# Changes to an antibody Fv designed against NrdH-redoxin

The target, NrdH-redoxin from Thermoplasmata: MLRTDEVLSAKPLGEDGFSTGSSKVVIYTSEGCPWCARTKQYLKSKGVSFKEINVSKNPAAIQDMIRVSGQTGTPVTVIKGQAVVGFDTARLDALLG

The starting antibody Fv, heavy and light variable domains: VH: QVQLVQSGAEVKKPGSSVKVSCKASGGSISDNDVSWVRQAPGQGLEWMGWIFPEEGKTNYAQKFQGRVIITADESSNTAYMELNSLKSEDTAVYYCAKYVFKPVKKGGRTGIEEFDIWGQGTMVTVSS VL: DIVLTQTPLSLPVSLGDQASISCRSSQSLLHSDGNTYLHWYLQKPGQSPKLLIYKVSNRLSGVPDRFSGSGSGTDFTLKISRVEAEDLGVYFCSQDDKDARRTFGAGTKLELK

The site spanned the G32–C33 loop, the helical stretch from P34 to Y42, and a neighboring patch around F87. P34, W35 and F87 offered rings for packing, and R38 placed a positive charge among them. Antibody residues carry the prefix H: or L: and are numbered sequentially along each chain; target residues have no prefix.

All structures and binding effects here were computed, and none was measured. Each mutant was built on and compared with the reference, the best design up to that point.

Mutant 1. H:F52H + L:D96E changed a CDR-H2 ring that lay against A37 and a CDR-L3 acid that touched W35 and paired with R38. Predicted target engagement was comparable to that of the reference, which was kept. The histidine touched G32 and A37, and the glutamate preserved both of the aspartate's contacts. A ring for a ring and an acid for an acid apparently sufficed.

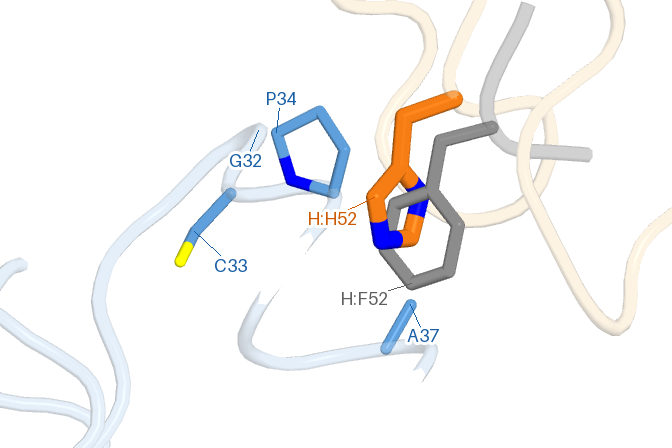
H:F52H beside G32, P34 and A37, with the old side chain gray, the new one orange and target residues blue. These views use one predicted model apiece and draw its polar contacts as dashes; some don't hold up in repeat predictions, and the text doesn't count them.

Mutant 2. H:D33T + L:D97P replaced a CDR-H1 acid that touched P34 and formed a salt bridge with R38, and a CDR-L3 residue whose backbone hydrogen-bonded to W35. The mutant was expected to bind far less avidly and was discarded. No reliable pose emerged. Threonine cannot supply the charge and proline restricts the backbone, so either change could have been responsible.

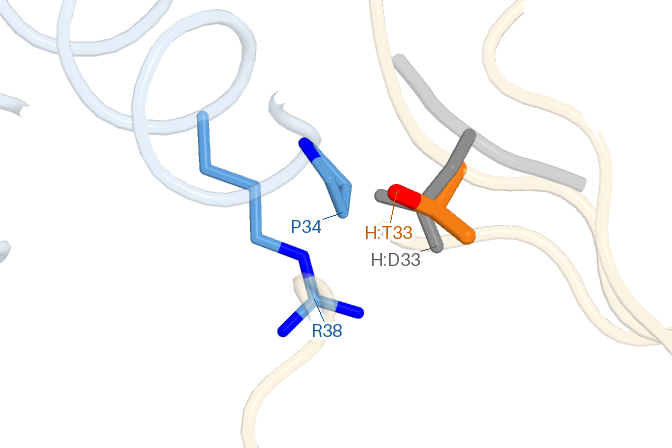
H:D33T laid onto the reference pose near P34 and R38.

Mutant 3. L:D96P + L:R102M removed two CDR-L3 charges: the acid that met W35 and R38, and an arginine close to the like-charged R38. In the model this pair bound much more loosely, and it was dropped. Its placement was uncertain. Any relief of repulsion may have been outweighed by the lost salt bridge or a distorted loop.

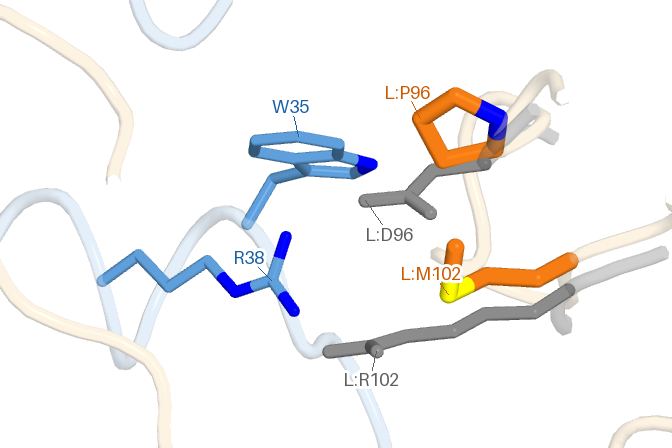
L:D96P + L:R102M with W35 and R38.

Mutant 4. H:E55D + L:S32T shortened a CDR-H2 acid near the acidic E31 and E52 and altered a CDR-L1 serine that grazed Q71. The substitutions were neutral for predicted affinity, so the reference stood. The aspartate hydrogen-bonded to the G32 backbone but stayed near E31. The threonine made no lasting contact, and H:N32 left Q41. These small shifts may have cancelled out.

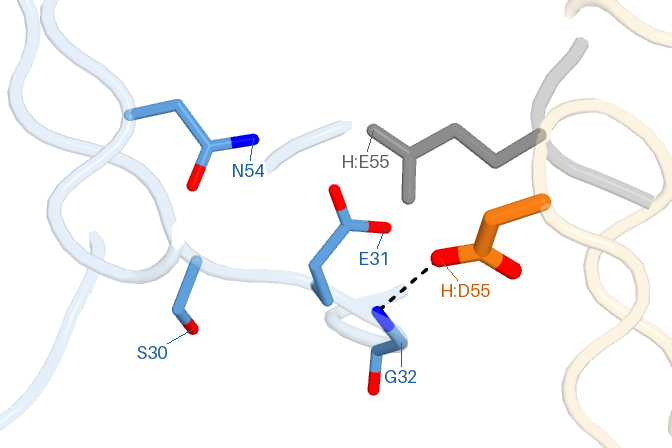
H:E55D near S30, E31 and G32.

Mutant 5. H:D31L + H:F101Y changed a CDR-H1 residue resting on Q41 and a CDR-H3 ring set among R38, Q41, Y42 and F87. The computed verdict was worse, and neither change was kept. The complex could not be modelled with confidence. An added hydroxyl might have fitted poorly in those close surroundings, but the leucine could also have contributed.

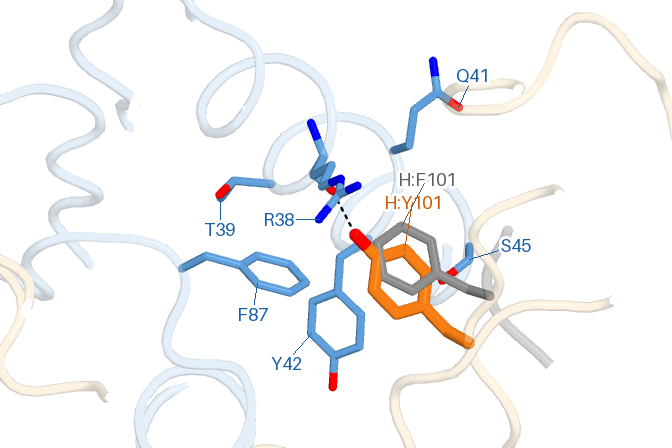
H:F101Y among R38, Q41, Y42 and F87.

Mutant 6. H:G111P + L:A100L changed a CDR-H3 glycine with no lasting target contact and a CDR-L3 alanine against P34 and W35. Predicted engagement was greatly improved, and this mutant became the reference. The leucine reached R38 as well as both rings, while the proline stayed off the target. H:F52 gained R38 and H:E55 moved from E31 to A37, although H:D31 lost Q41 and H:N32 lost R38. Leucine probably filled space that alanine had left, and proline may have stiffened its loop; their shares were not separated.

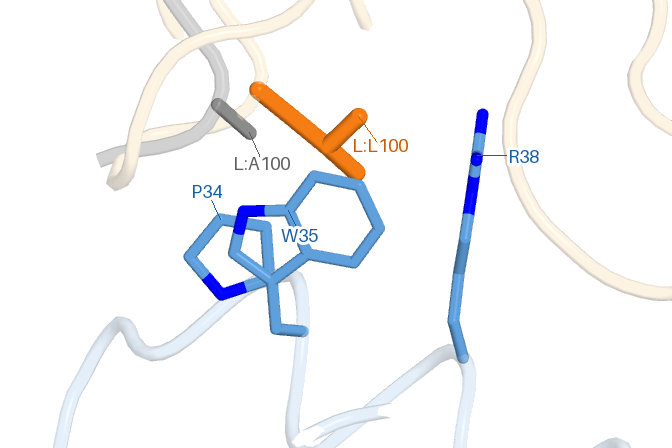
L:A100L with P34, W35 and R38.

Mutant 7. L:L100K put a charge in place of the leucine that touched P34, W35 and R38. The mutant was predicted to bind far less avidly, and leucine was retained. The lysine hydrogen-bonded to S30 and the E31 backbone and kept P34, but gave up W35 and R38. The H:F52–R38 and H:E55–A37 contacts also disappeared. New hydrogen bonds seemed a poor exchange for nonpolar packing at this position.

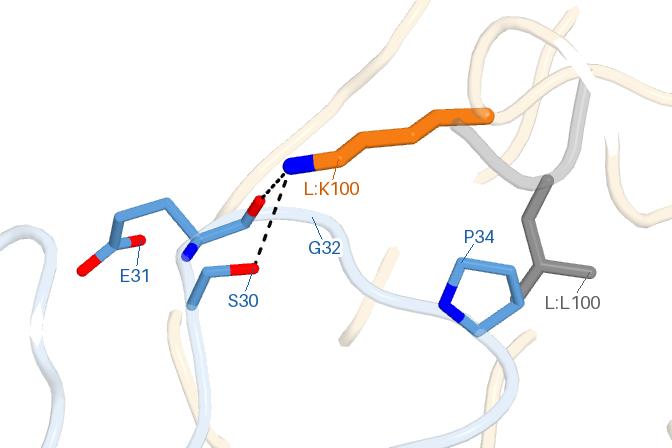
L:L100K near S30, E31 and P34, with the old binder laid onto the new pose.

Mutant 8. L:R102W replaced only the arginine that lay near R38. Modelled binding was much looser, with no dependable pose, and the change was rejected. The contacts did not explain this, since removing a like charge would ordinarily help. Methionine had also fared badly here, albeit with a second change, so the arginine may have supported the antibody's own loops.

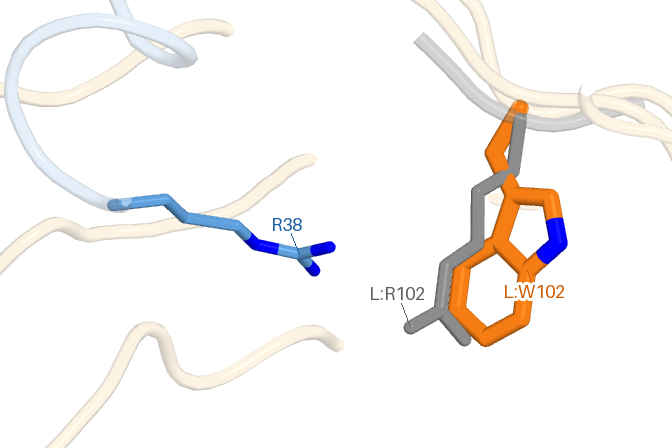
L:R102W laid onto the reference pose beside R38.

Mutant 9. H:D33L + H:K57R altered two salt-bridging residues, the CDR-H1 acid paired with R38 and a CDR-H2 lysine paired with E31. The substitutions sharply reduced predicted affinity and were abandoned. No trustworthy pose was found. Arginine preserved its charge whereas leucine did not, which, as in mutant 2, suggested a need for the acid facing R38 without proving it.

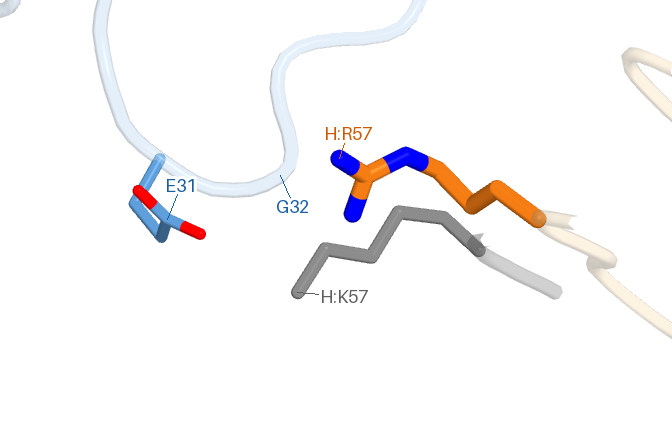
H:K57R beside E31 and G32.

Mutant 10. H:Y99D exchanged a CDR-H3 ring lying against R38 and F87 for a small acid. The computed result was far worse, so tyrosine stayed. The model gave no clear placement. Although aspartate might have paired with R38, it could not replace the broad surface of the ring, which probably mattered more.

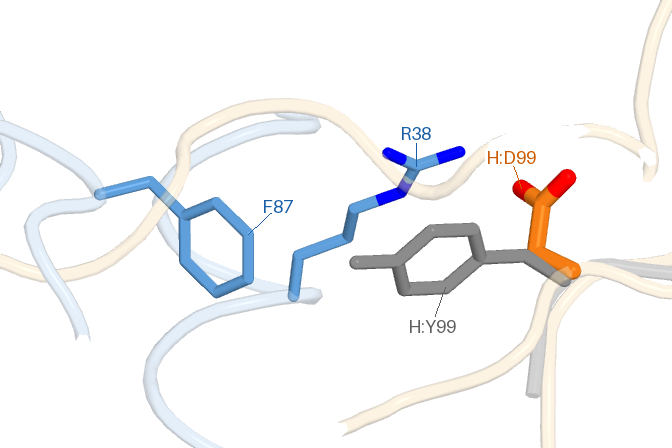
H:Y99D laid onto the reference pose near R38 and F87.

Mutant 11. L:Y37D + L:D97A changed a CDR-L1 tyrosine that touched W35 and F87 and hydrogen-bonded to the F87 backbone, together with the residue whose backbone bonded to W35. Predicted engagement was reduced, and the reference was unchanged. The new aspartate kept only W35, and L:D96 lost its packing there. Alanine preserved the backbone bond, making loss of the tyrosine the likelier cause.

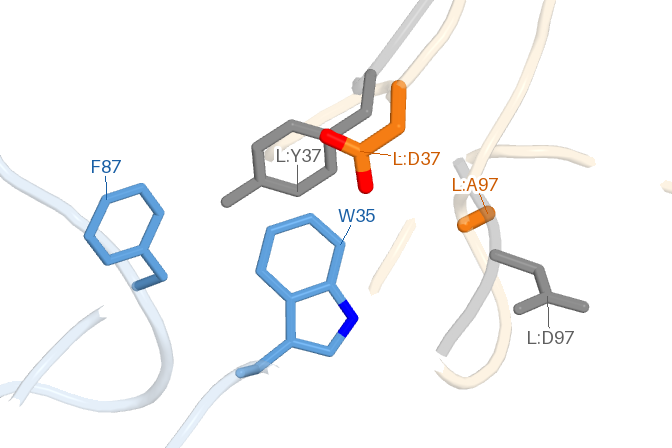
L:Y37D + L:D97A with W35 and F87.

Mutant 12. H:F52Y + L:K98I added a hydroxyl to the ring that now covered P34, A37 and R38, and replaced a CDR-L3 lysine whose backbone bonded to W35. The mutant was expected to bind far less avidly and was set aside. Its pose was unresolved. The hydroxyl may have crowded the helix, or the branched isoleucine may have disturbed the loop.

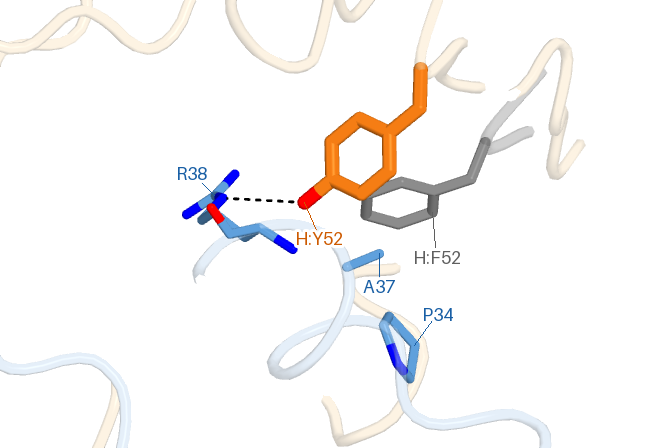
H:F52Y against P34, A37 and R38.

Mutant 13. H:K57M replaced the lysine paired with E31 by an uncharged chain of similar length. In the model it bound more tightly, and it became the reference. Methionine packed against G32 and C33, while both the E31 salt bridge and one between H:E55 and K40 were lost. Exposed ion pairs often contribute little because water competes for them, so covering this loop was plausibly worth more.

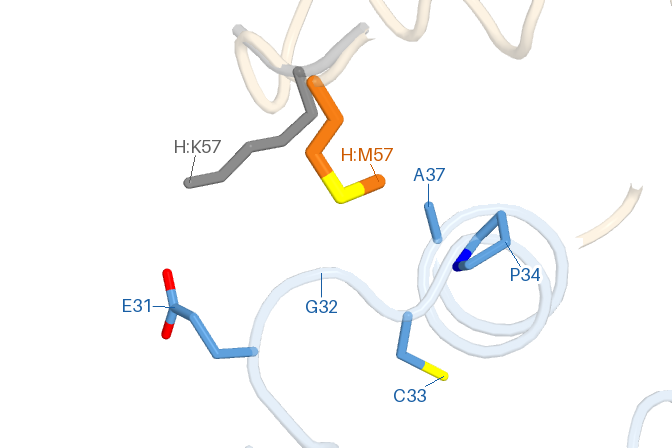
H:K57M near E31, G32, C33 and P34.

Mutant 14. H:Y99F + H:F101Y moved a hydroxyl between two CDR-H3 rings, the first touching R38 and F87 and the second Q41, Y42 and F87. The substitutions greatly reduced predicted affinity and were not adopted. H:F99 was left with a backbone hydrogen bond to R38, and H:Y101 touched only F87. Contact with Q41 passed from H:N32 to H:F52. The rings were apparently not interchangeable, though neither change was tested alone.

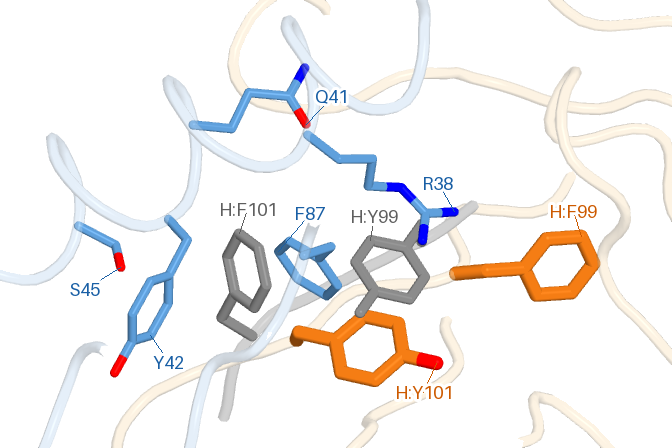
H:Y99F + H:F101Y with R38, Q41, Y42 and F87.

Mutant 15. H:E55V + L:D97V placed valines at the acid touching A37 and at the residue backbone-bonded to W35. The prediction was far worse, and both were discarded. No credible pose was obtained. Valine branches close to the backbone and may have strained either loop, but there were no contacts from which to judge.

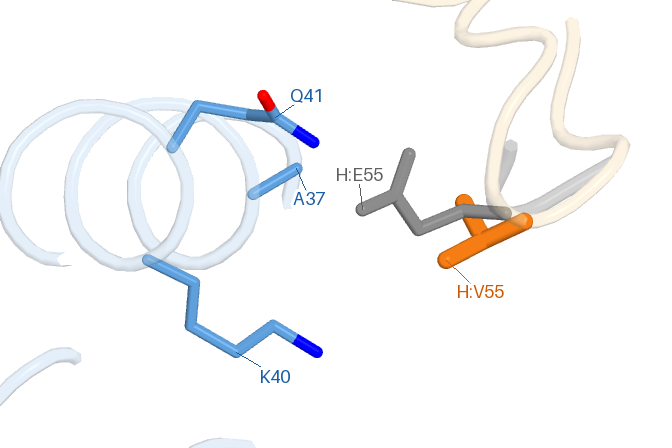
H:E55V laid onto the reference pose near A37, K40 and Q41.

Mutant 16. L:D33W enlarged a CDR-L1 residue that touched G86 and hydrogen-bonded to the F87 backbone. Predicted engagement improved, and the mutant became the reference. Tryptophan kept a hydrogen bond to that backbone and spread across W35, V85, G86, F87 and D88. H:E55 regained K40, L:K55 bonded to T89, and L:R102 was no longer close to R38. The large ring probably helped by burying more surface without sacrificing the polar contact.

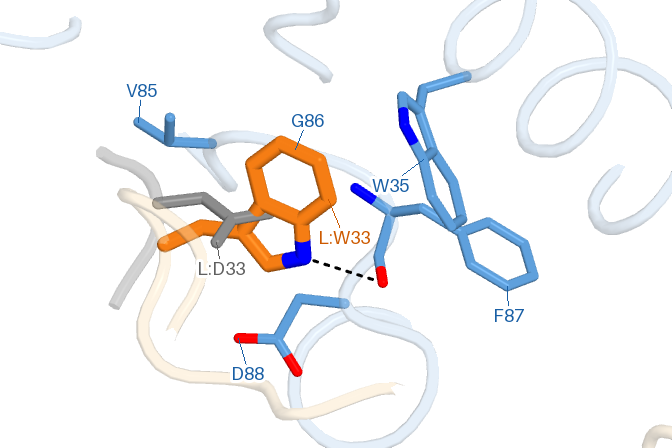
L:D33W with W35, V85, G86, F87 and D88.

Mutant 17. H:E55S removed the acid that touched A37 and paired with K40. The mutant was expected to bind about as well as the reference, which was retained. Serine made no persistent contact, suggesting that this salt bridge contributed little.

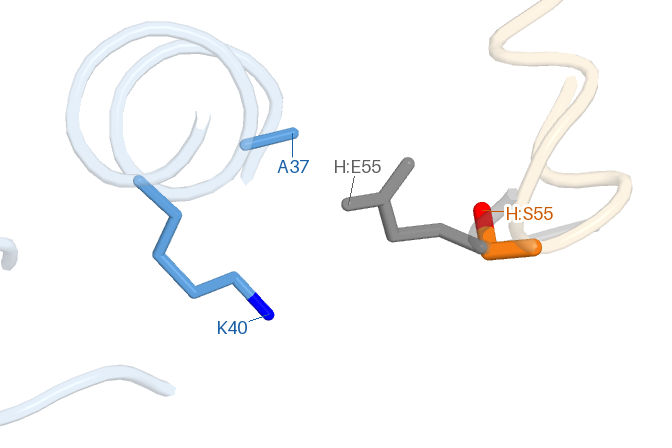
H:E55S near A37 and K40.

Mutant 18. H:E55W + L:L100M changed the same acid, beside A37 and K40, and the leucine against P34, W35 and R38. Modelled binding was looser, and the pair was not kept. Tryptophan touched A37, K40 and Q41, and methionine kept all the leucine's partners. H:N32 gained a backbone hydrogen bond with Q41 and H:I112 reached K46, while L:K55 lost T89. The contacts did not readily explain the decline, though the more flexible methionine may have fitted less snugly.

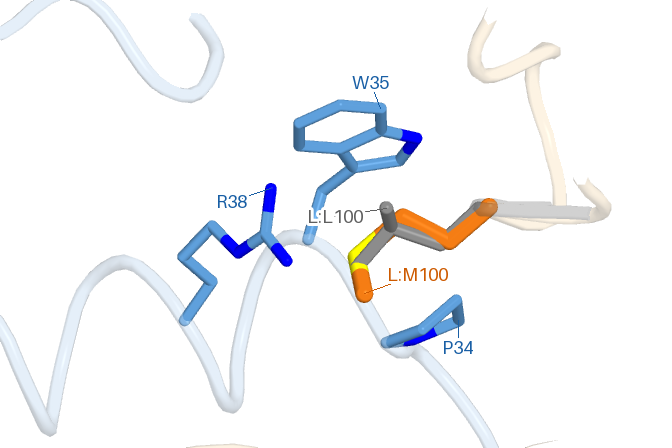
L:L100M with P34, W35 and R38, with the old binder laid onto the new pose.

The best design overall was mutant 16, carrying H:K57M + H:G111P + L:D33W + L:A100L. It was predicted to bind far better than the starting Fv, with a confidently modelled interface.

Its sequence: VH: QVQLVQSGAEVKKPGSSVKVSCKASGGSISDNDVSWVRQAPGQGLEWMGWIFPEEGMTNYAQKFQGRVIITADESSNTAYMELNSLKSEDTAVYYCAKYVFKPVKKGGRTPIEEFDIWGQGTMVTVSS VL: DIVLTQTPLSLPVSLGDQASISCRSSQSLLHSWGNTYLHWYLQKPGQSPKLLIYKVSNRLSGVPDRFSGSGSGTDFTLKISRVEAEDLGVYFCSQDDKDLRRTFGAGTKLELK

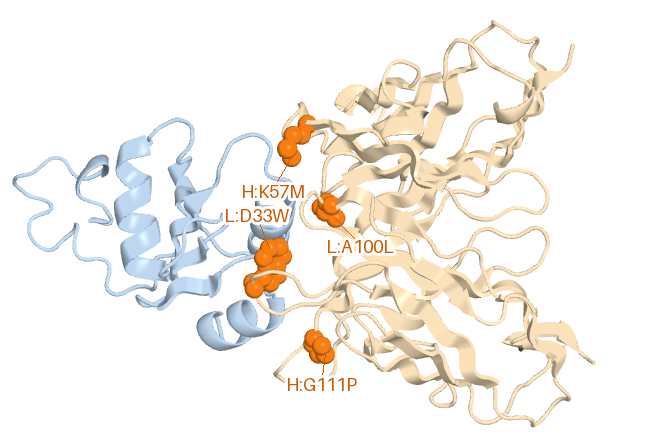
The whole final complex, with the target pale blue, the binder pale orange and the side chains that differ from the start as orange spheres.

Against this target, the predictions favored nonpolar and aromatic packing around P34, W35 and F87. The preferred side chains were leucine at L:100 against P34, W35 and R38, methionine at H:57 over G32–P34, and tryptophan at L:33 across W35 and V85–D88. Proline at H:111 accompanied the leucine, but its own value was unknown. H:F52, H:Y99, H:F101 and L:Y37 supplied the other principal rings. The polar contacts to preserve appeared to be H:D33 with R38, the hydrogen bonds from CDR-L1 to the F87 backbone, and those from the CDR-L3 backbone to W35. Salt bridges to E31 and K40 seemed dispensable.

The predictions argued most directly against lysine at L:100, aspartate at H:99 and tryptophan at L:102. With less certainty, because these changes came in pairs, they also disfavored removing the H:33 acid or the L:37 ring, adding hydroxyls at H:52 or H:101, and placing proline or β-branched residues at L:96–98.